Client: The site on this actinomycete DUF779 domain-containing protein mixes exposed hydrophobic side chains with acidic ones. How can an antibody Fv cover the greasy patches while satisfying the charges?

The target sequence: MTRSLPADVLDVLDTVLRRDNPVHRALRRQVPHLKICNRCACGCGTAFFELDTTAVERVASAGSRTVVAADAQLYTDEGECVGEVLVFTHDGYLSWLEVCSLSDEVEVTLSAARRWLQSNMDADN

The starting Fv: VH: EVQLVESGGGLVQPGGSLRLSCAASGFTFSDAFMNWVRQAPGKGLEWVGQIDHKFLGYTTHYAESVKGRFTISRDDSKNSLYLQMNSLKTEDTAVYYCARRQLGSRGLDYWGQGTTVTVSS VL: DIVMTQTPLSLSVTPGQPASISCKSSQSLLASGSYTYLNWVLQKPGQSPQRLIYEASKRASGVPDRFSGSGSGTDFTLKISRVEAEDVGVYYCMQDYDGYTFGQGTKLEIK

Structure prediction before any mutation:
Amino acid sequence: MTRSLPADVLDVLDTVLRRDNPVHRALRRQVPHLKICNRCACGCGTAFFELDTTAVERVASAGSRTVVAADAQLYTDEGECVGEVLVFTHDGYLSWLEVCSLSDEVEVTLSAARRWLQSNMDADN
Amino acid sequence: EVQLVESGGGLVQPGGSLRLSCAASGFTFSDAFMNWVRQAPGKGLEWVGQIDHKFLGYTTHYAESVKGRFTISRDDSKNSLYLQMNSLKTEDTAVYYCARRQLGSRGLDYWGQGTTVTVSS
Amino acid sequence: DIVMTQTPLSLSVTPGQPASISCKSSQSLLASGSYTYLNWVLQKPGQSPQRLIYEASKRASGVPDRFSGSGSGTDFTLKISRVEAEDVGVYYCMQDYDGYTFGQGTKLEIK
Repeated sequence: MTRSLPADVLDVLDTVLRRDNPVHRALRRQVPHLKICNRCACGCGTAFFELDTTAVERVASAGSRTVVAADAQLYTDEGECVGEVLVFTHDGYLSWLEVCSLSDEVEVTLSAARRWLQSNMDADN
Repeated sequence: EVQLVESGGGLVQPGGSLRLSCAASGFTFSDAFMNWVRQAPGKGLEWVGQIDHKFLGYTTHYAESVKGRFTISRDDSKNSLYLQMNSLKTEDTAVYYCARRQLGSRGLDYWGQGTTVTVSS
Repeated sequence: DIVMTQTPLSLSVTPGQPASISCKSSQSLLASGSYTYLNWVLQKPGQSPQRLIYEASKRASGVPDRFSGSGSGTDFTLKISRVEAEDVGVYYCMQDYDGYTFGQGTKLEIK
């Protein structure tokens, strides 16, 4: 059986792709078809995807070669912006999830991003 | 420590060919987008092209001024970037920089020291 | 190709005074959310270029807070609140939306 996505990747994708618009809805339909083909060697948790393009439709409005299709800034509980996550598409298909640090002092990983995104959602409610 | 060291520059006649190399160290080369940027004497910066990492299929992208004449390649096992320049013109005279875009960073976040190419009769 | 236009092309500033450089792109550089494909690069005399600002307003590591970037869409500004002698060089705006395109450069000199 093909393994499901790691929880850190899945939870971040679900959060960042949560908007009710045609692009995010189409990309969410691609998520069940994703497999991790590699991760960044640096330990940040950036993940590269592959998927069977015959199993799901491309997103037409993201038809440029490589596009940032969704993003979220990462705030600590104290409200400091320390990084971001970016969701890239290539030719209308989910291609990779990138974790970026904007801080020299706070370690920014996908695991940390997962926790901060969940905490920020809870605080907003 | 991150290093990008360009080599292979020199004097060449119009219509000739030259191959530039960029040796990389201090980072995970296979995870980076690699670029060539040039600067003609007394002029500004001009992007030449990019080669993607392996998970995007090593796809290459070129400025219109060099399409069909220049070929970018890389060898991840040697941490090396290459620029094959054919059908050289005098306007190709420049310092050629190797520049990276590392995952987790933005823009061209590290630049080499450059190698000089002179195209003249 | 996306065209990047800088003004002014040359700037002579008394130390301690502010400086401002404008950059205009031929098409919008705004992607989804807040992501903007605009960078500022500094080339000091006799040196290789170095990243200064990314995503229009975010300072690269080690860049003093007297440097600030602003703008969105097609119009961008780099400001230096108090110019110091070490700030001399050529400043380029650069888009990274589709390939890379640089402005013409703005040479900053100390008066």

Consultant: We can compare each variant with the baseline, the best design so far. Every structure and binding effect here is computed, not measured. HC and LC mark the binder's heavy and light chains, each numbered sequentially.

Client: Consider HC G104L, in CDR-H3, where the glycine backbone hydrogen-bonds to target E98. Does it raise, lower, or preserve binding?

Consultant: It lowers predicted binding. Leucine reaches target C44, but the hydrogen bond disappears and LC Y54 leaves target L102. The loop probably needs glycine's small size or flexibility.

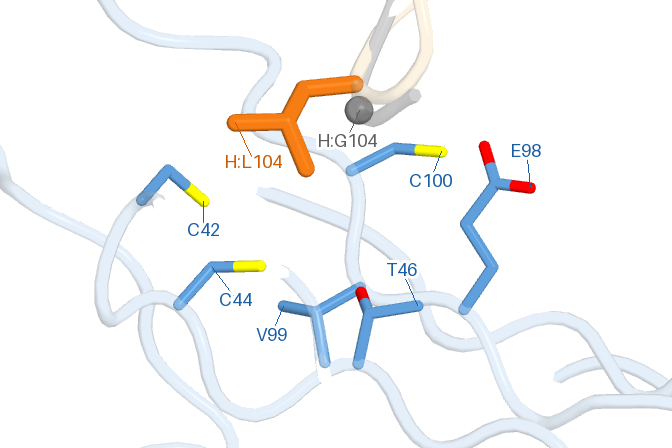
HC G104L, with the old residue gray, the new one orange, and target residues including C44 and E98 blue. Here and below, any dashes link polar atoms that lie close in one sampled model; the text follows the consensus of the predictions, so the two can differ.

Client: HC S105 only grazes target E98. Might HC S105Q be expected to bind more poorly?

Consultant: No; it is expected to bind better, and it becomes the baseline. Glutamine also only grazes E98, while LC Y97 gains contact with target R65. The local contacts don't explain the improvement.

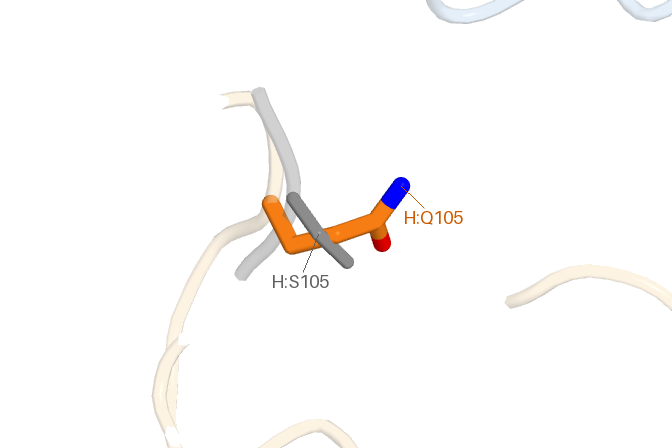
HC S105Q, with no target residue near enough to draw.

Client: HC F55, in CDR-H2, lies against target N38 and F48, and LC G33, in CDR-L1, skims target R19 and D71. True or false: HC F55Y + LC G33E would favor binding.

Consultant: True, as modelled, and both carry forward. Tyrosine keeps the ring contacts, adds target C40 and hydrogen-bonds to the target A41 backbone. Glutamate forms a salt bridge with target R19 and a hydrogen bond with H24, though it nears acidic D71. Either mutation's new polar contacts could account for the gain.

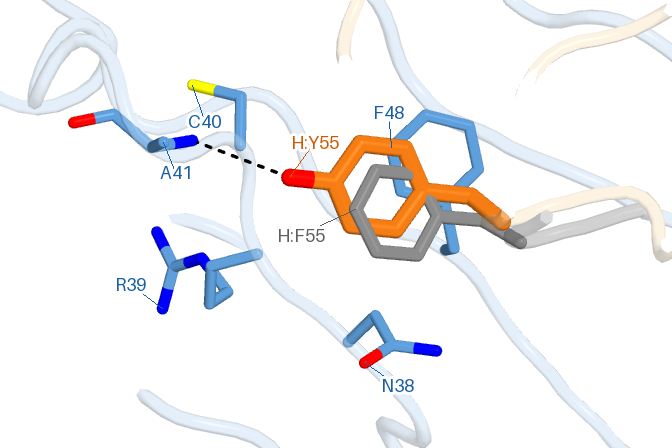
HC F55Y with target N38, C40, A41 and F48.

Client: HC L103 rests on target F48, and LC S32 brushes target V68 through D71. With HC L103V + LC S32G, does the binder become less sticky?

Consultant: No, it is predicted to be about equally sticky, so the baseline stays. Valine shifts to target C40 and T46, and glycine makes a backbone hydrogen bond with target V68. Gains and losses may cancel.

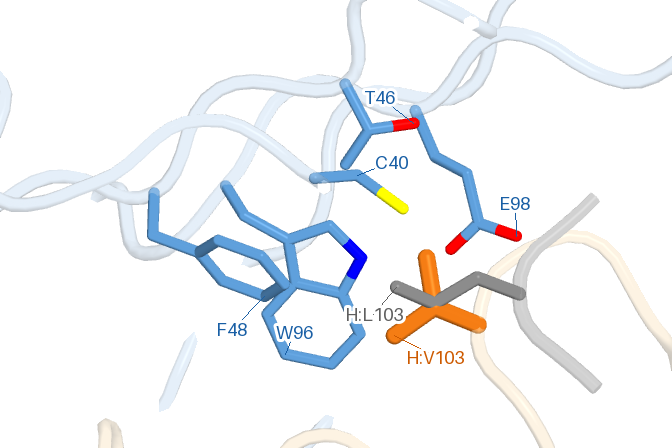
HC L103V with target C40, T46 and F48.

Client: If HC L103V alone replaced that leucine on target F48, would you call the result a stronger or weaker binder?

Consultant: Weaker, by prediction. Valine touches target T46, F48 and E98, but HC Y55 loses its hold on target C40 and A41. Leucine may support that neighboring fit, and LC S32G apparently compensates in the paired variant.

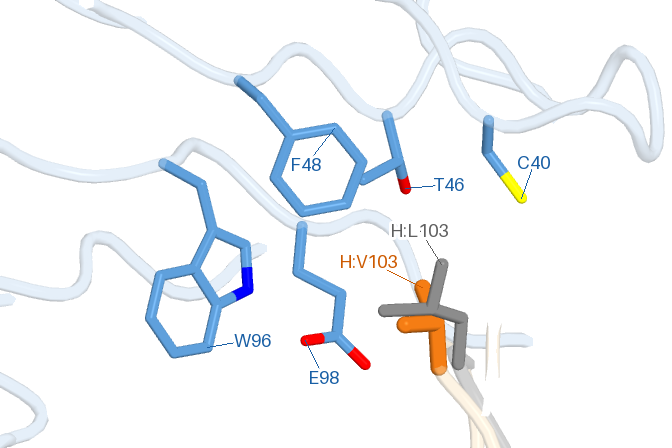
HC L103V with target T46, F48 and E98.

Client: Consider HC R101L + LC S34T. The arginine, in CDR-H3, forms a salt bridge with target E98, and the serine, in CDR-L1, hydrogen-bonds to target D71. Does binding rise, fall, or hold?

Consultant: Predicted binding falls sharply. Threonine keeps the bond to D71, but leucine makes no lasting target contact. Taking a positive partner away from E98 is the likely cause, although the pairing leaves that unproven.

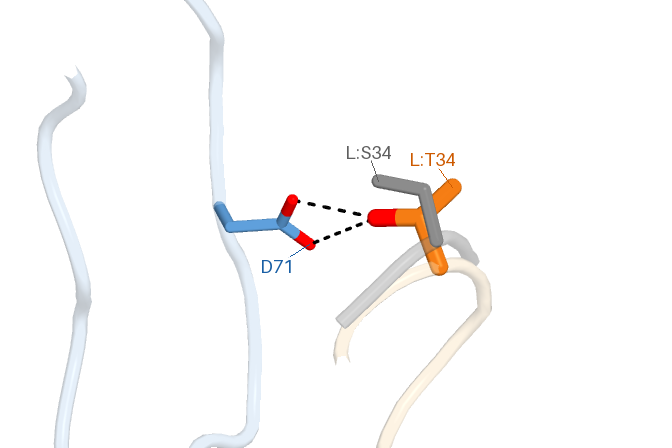
LC S34T with target D71.

Client: Might HC L103V + LC T36Y be expected to bind more poorly? It changes the leucine on target F48 and a CDR-L1 threonine with no persistent target contact.

Consultant: Yes, poorer binding is expected. Valine touches target T46, F48 and E98, and the new tyrosine finds no partner. HC Y55 again loses target C40 and A41, while HC D31 loses its own bond to A41. Gains elsewhere, including a salt bridge from HC R106 to target E84, seem too small to make up for the looser grip on that loop.

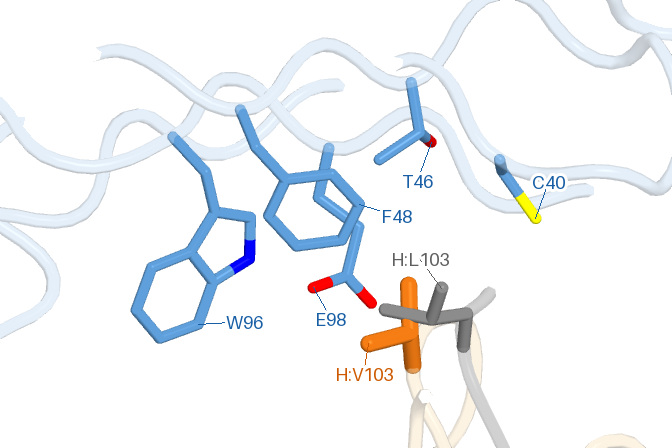
HC L103V with target C40, T46, F48 and E98.

Client: HC L56, in CDR-H2, sits against target W96. True or false: relative to the baseline, HC L56M would favor binding.

Consultant: False; computed binding is about the same, so leucine stays. Methionine keeps W96 and also reaches target H90. Either hydrophobic side chain seems to cover the tryptophan adequately, and the extra reach brings no clear benefit.

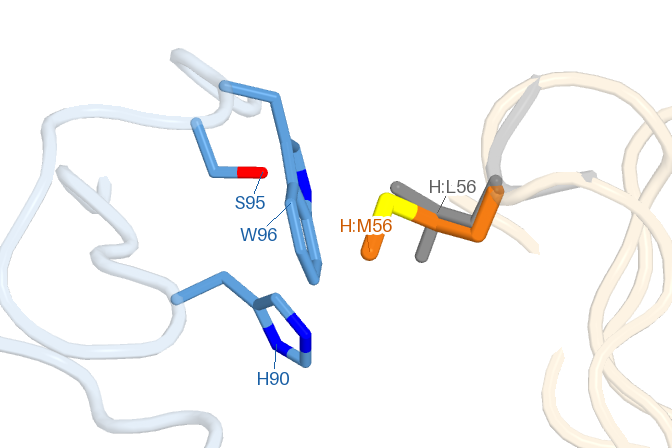
HC L56M with target H90, S95 and W96.

Client: In CDR-L1, LC A31 just reaches target V68, while LC Y37 leans on that valine and hydrogen-bonds to its backbone. With LC A31L + LC Y37A, does the binder become less sticky?

Consultant: Yes, less sticky in the prediction. Leucine now presses against V68, but alanine keeps neither of the tyrosine's interactions. Added hydrophobic contact probably cannot replace a ring that both covers the valine and satisfies its backbone.

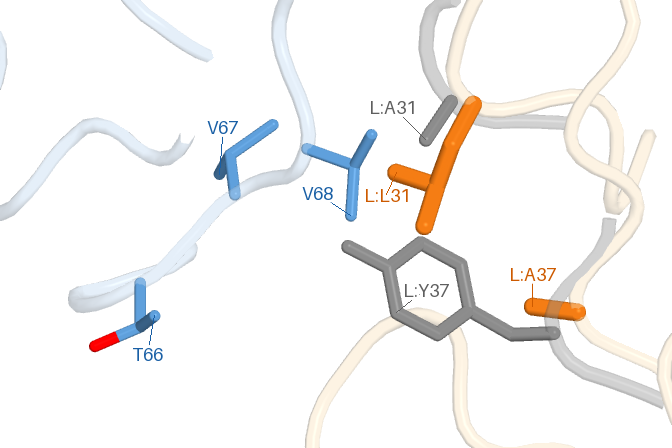
LC A31L + LC Y37A with target T66, V67 and V68.

Client: HC K54, in CDR-H2, has no regular partner on the target. If HC K54E were made, would you call the result stronger or weaker?

Consultant: Neither; predicted binding is comparable, and the baseline keeps lysine. Glutamate has no partner either, though HC L103 picks up target T46. The charge reversal is probably tolerated because this side chain stays clear of the target.

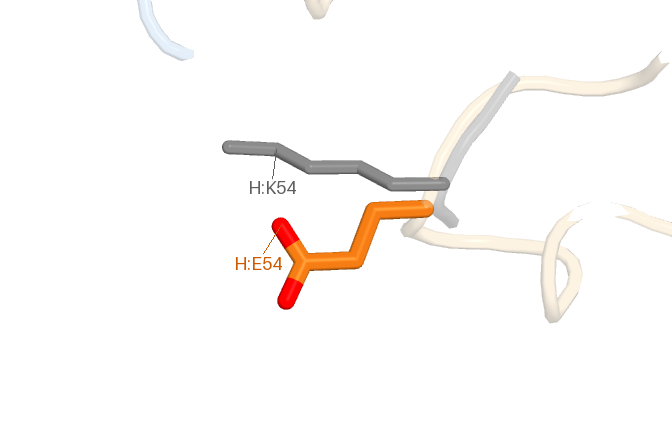
HC K54E, with no target residue close enough to show.

Client: Consider HC Y55W + LC Y97Q. HC Y55 covers target N38, C40 and F48 and bonds to the A41 backbone, while LC Y97, in CDR-L3, skims target T66 and V67. Does the pair raise, lower, or preserve binding?

Consultant: It roughly preserves modelled binding, and neither mutation is kept. Tryptophan holds N38 and F48 but gives up C40 and the hydrogen bond, and glutamine has no stable target contact. The contacts don't show what offsets those losses.

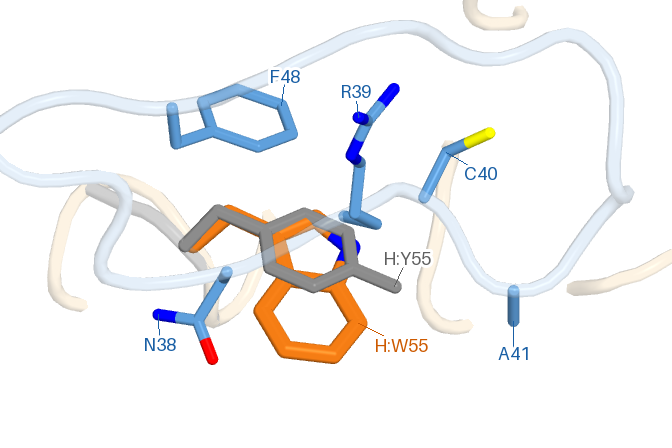
HC Y55W with target N38, C40, A41 and F48.

Client: Might HC Y55W + LC S61L be expected to bind more poorly? It replaces the same HC tyrosine and a CDR-L2 serine that lightly touches target D104.

Consultant: Yes, poorer binding is expected. Tryptophan again keeps only target N38 and F48, and leucine settles against D104. A greasy group beside a carboxylate may be costly, as may the lost hydrogen bond. Since the other tryptophan variant holds level, HC Y55W cannot simply take the blame.

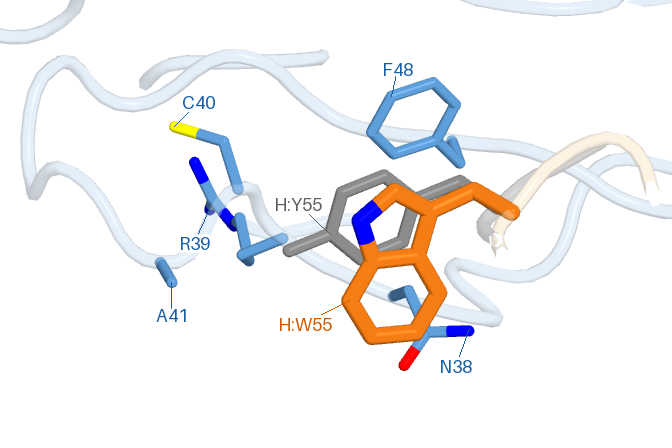
HC Y55W with target N38 through A41 and F48.

Client: LC Y37W enlarges the ring that lies on target V68 and whose hydroxyl can bond to its backbone. True or false: it would favor binding.

Consultant: False; it is predicted to disfavor binding. Tryptophan still covers V68, but the hydrogen bond is gone. With no other mutation involved, this suggests that tyrosine's hydroxyl matters and that aromatic bulk alone is insufficient.

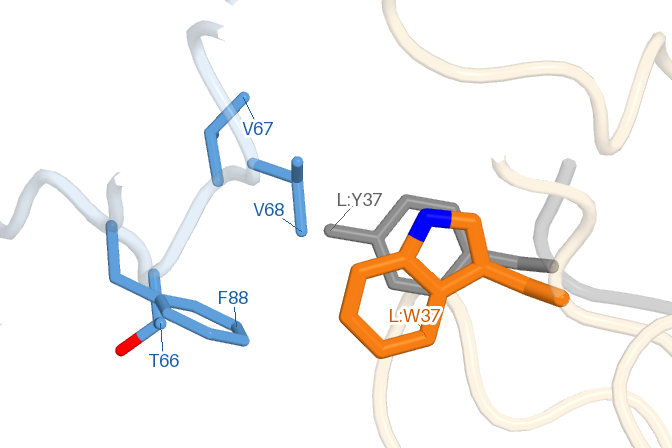
LC Y37W with target T66, V67, V68 and F88.

Client: HC R101 pairs with target E98, and LC Y35, in CDR-L1, spans target V68 and L86. With HC R101N + LC Y35W, does the binder become less sticky?

Consultant: Yes, far less sticky, as computed. Asparagine loses the salt bridge, and tryptophan trades V68 for target E84 while keeping L86. HC D31 also loses its bond to target A41, and HC R106 leaves L86. Both variants that remove HC R101 fare very badly, which points to its charge and reach, though neither isolates it.

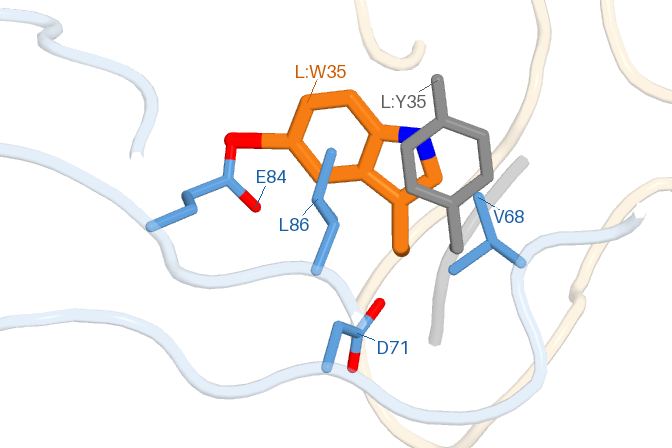
LC Y35W with target V68, D71, E84 and L86.

Client: HC Q105 makes only glancing contact with target E98 and S101. If HC Q105S restored the original serine, would you call the result stronger or weaker?

Consultant: Weaker, by prediction, so glutamine stays. Serine grazes only E98, and HC R106 gains a salt bridge with target E84. The preference for glutamine now shows in both directions, yet direct contacts hardly explain it. An effect on the shape of CDR-H3 is one possibility.

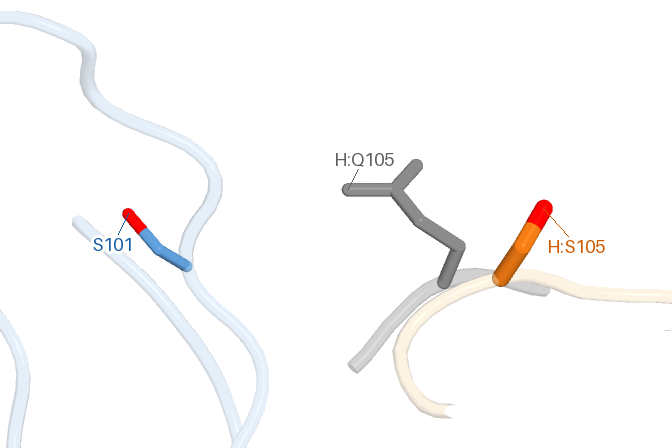
HC Q105S with target S101.

Client: Consider LC A31E + LC Y100R. The alanine brushes target V68, and the tyrosine, in CDR-L3, has no lasting target contact. Does binding rise, fall, or hold?

Consultant: Predicted binding rises, and both mutations join the baseline. Glutamate lies against target V67, while arginine finds no target partner. Elsewhere, HC Y55 gains target R39, HC L103 gains target T46, and HC G104 forms a backbone hydrogen bond with target S101. Neither new charge makes a salt bridge to the target, so the benefit may come from how the whole Fv settles, and neither mutation can be credited alone.

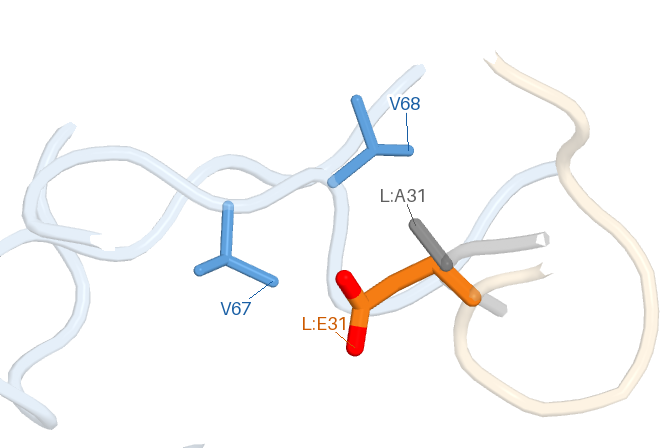
LC A31E with target V67 and V68.

Client: Which design comes out best overall?

Consultant: The one carrying HC F55Y + HC S105Q + LC A31E + LC G33E + LC Y100R. It is predicted to bind far better than the start, and its interface is modelled with confidence.

The final Fv: VH: EVQLVESGGGLVQPGGSLRLSCAASGFTFSDAFMNWVRQAPGKGLEWVGQIDHKYLGYTTHYAESVKGRFTISRDDSKNSLYLQMNSLKTEDTAVYYCARRQLGQRGLDYWGQGTTVTVSS VL: DIVMTQTPLSLSVTPGQPASISCKSSQSLLESESYTYLNWVLQKPGQSPQRLIYEASKRASGVPDRFSGSGSGTDFTLKISRVEAEDVGVYYCMQDYDGRTFGQGTKLEIK

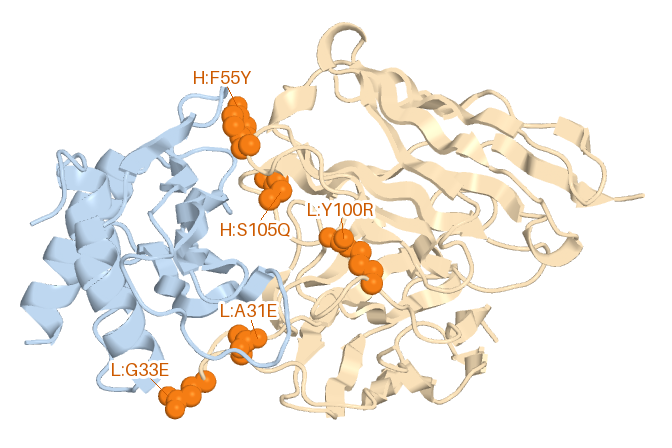
The whole final complex, with the target pale blue, the binder pale orange, and side chains that differ from the start as orange spheres.

Client: What does this target want from a binder?

Consultant: The predictions favor positive charge facing its glutamates, with HC R101 and HC R106 at target E98 and LC K58 at target E84. Around them they favor hydrophobic cover: HC L103 on target F48, HC F33 and a leucine or methionine at HC 56 on target W96, and LC Y35 on target V68 and L86.

Where the target offers backbone, they favor residues that can hydrogen-bond to it, notably tyrosine at LC 37, glycine at HC 104 and, less certainly, tyrosine at HC 55. Glutamine beats serine at HC 105 for unclear reasons. LC E31, LC E33 and LC R100 arrive in favorable pairs, so their separate worth is unknown, and the LC E33 salt bridge is absent from the final model.

The predictions argue against removing the charge at HC 101, adding bulk at HC 104, shortening HC L103 to valine without compensation, or giving up the LC Y37 hydrogen bond for a larger ring.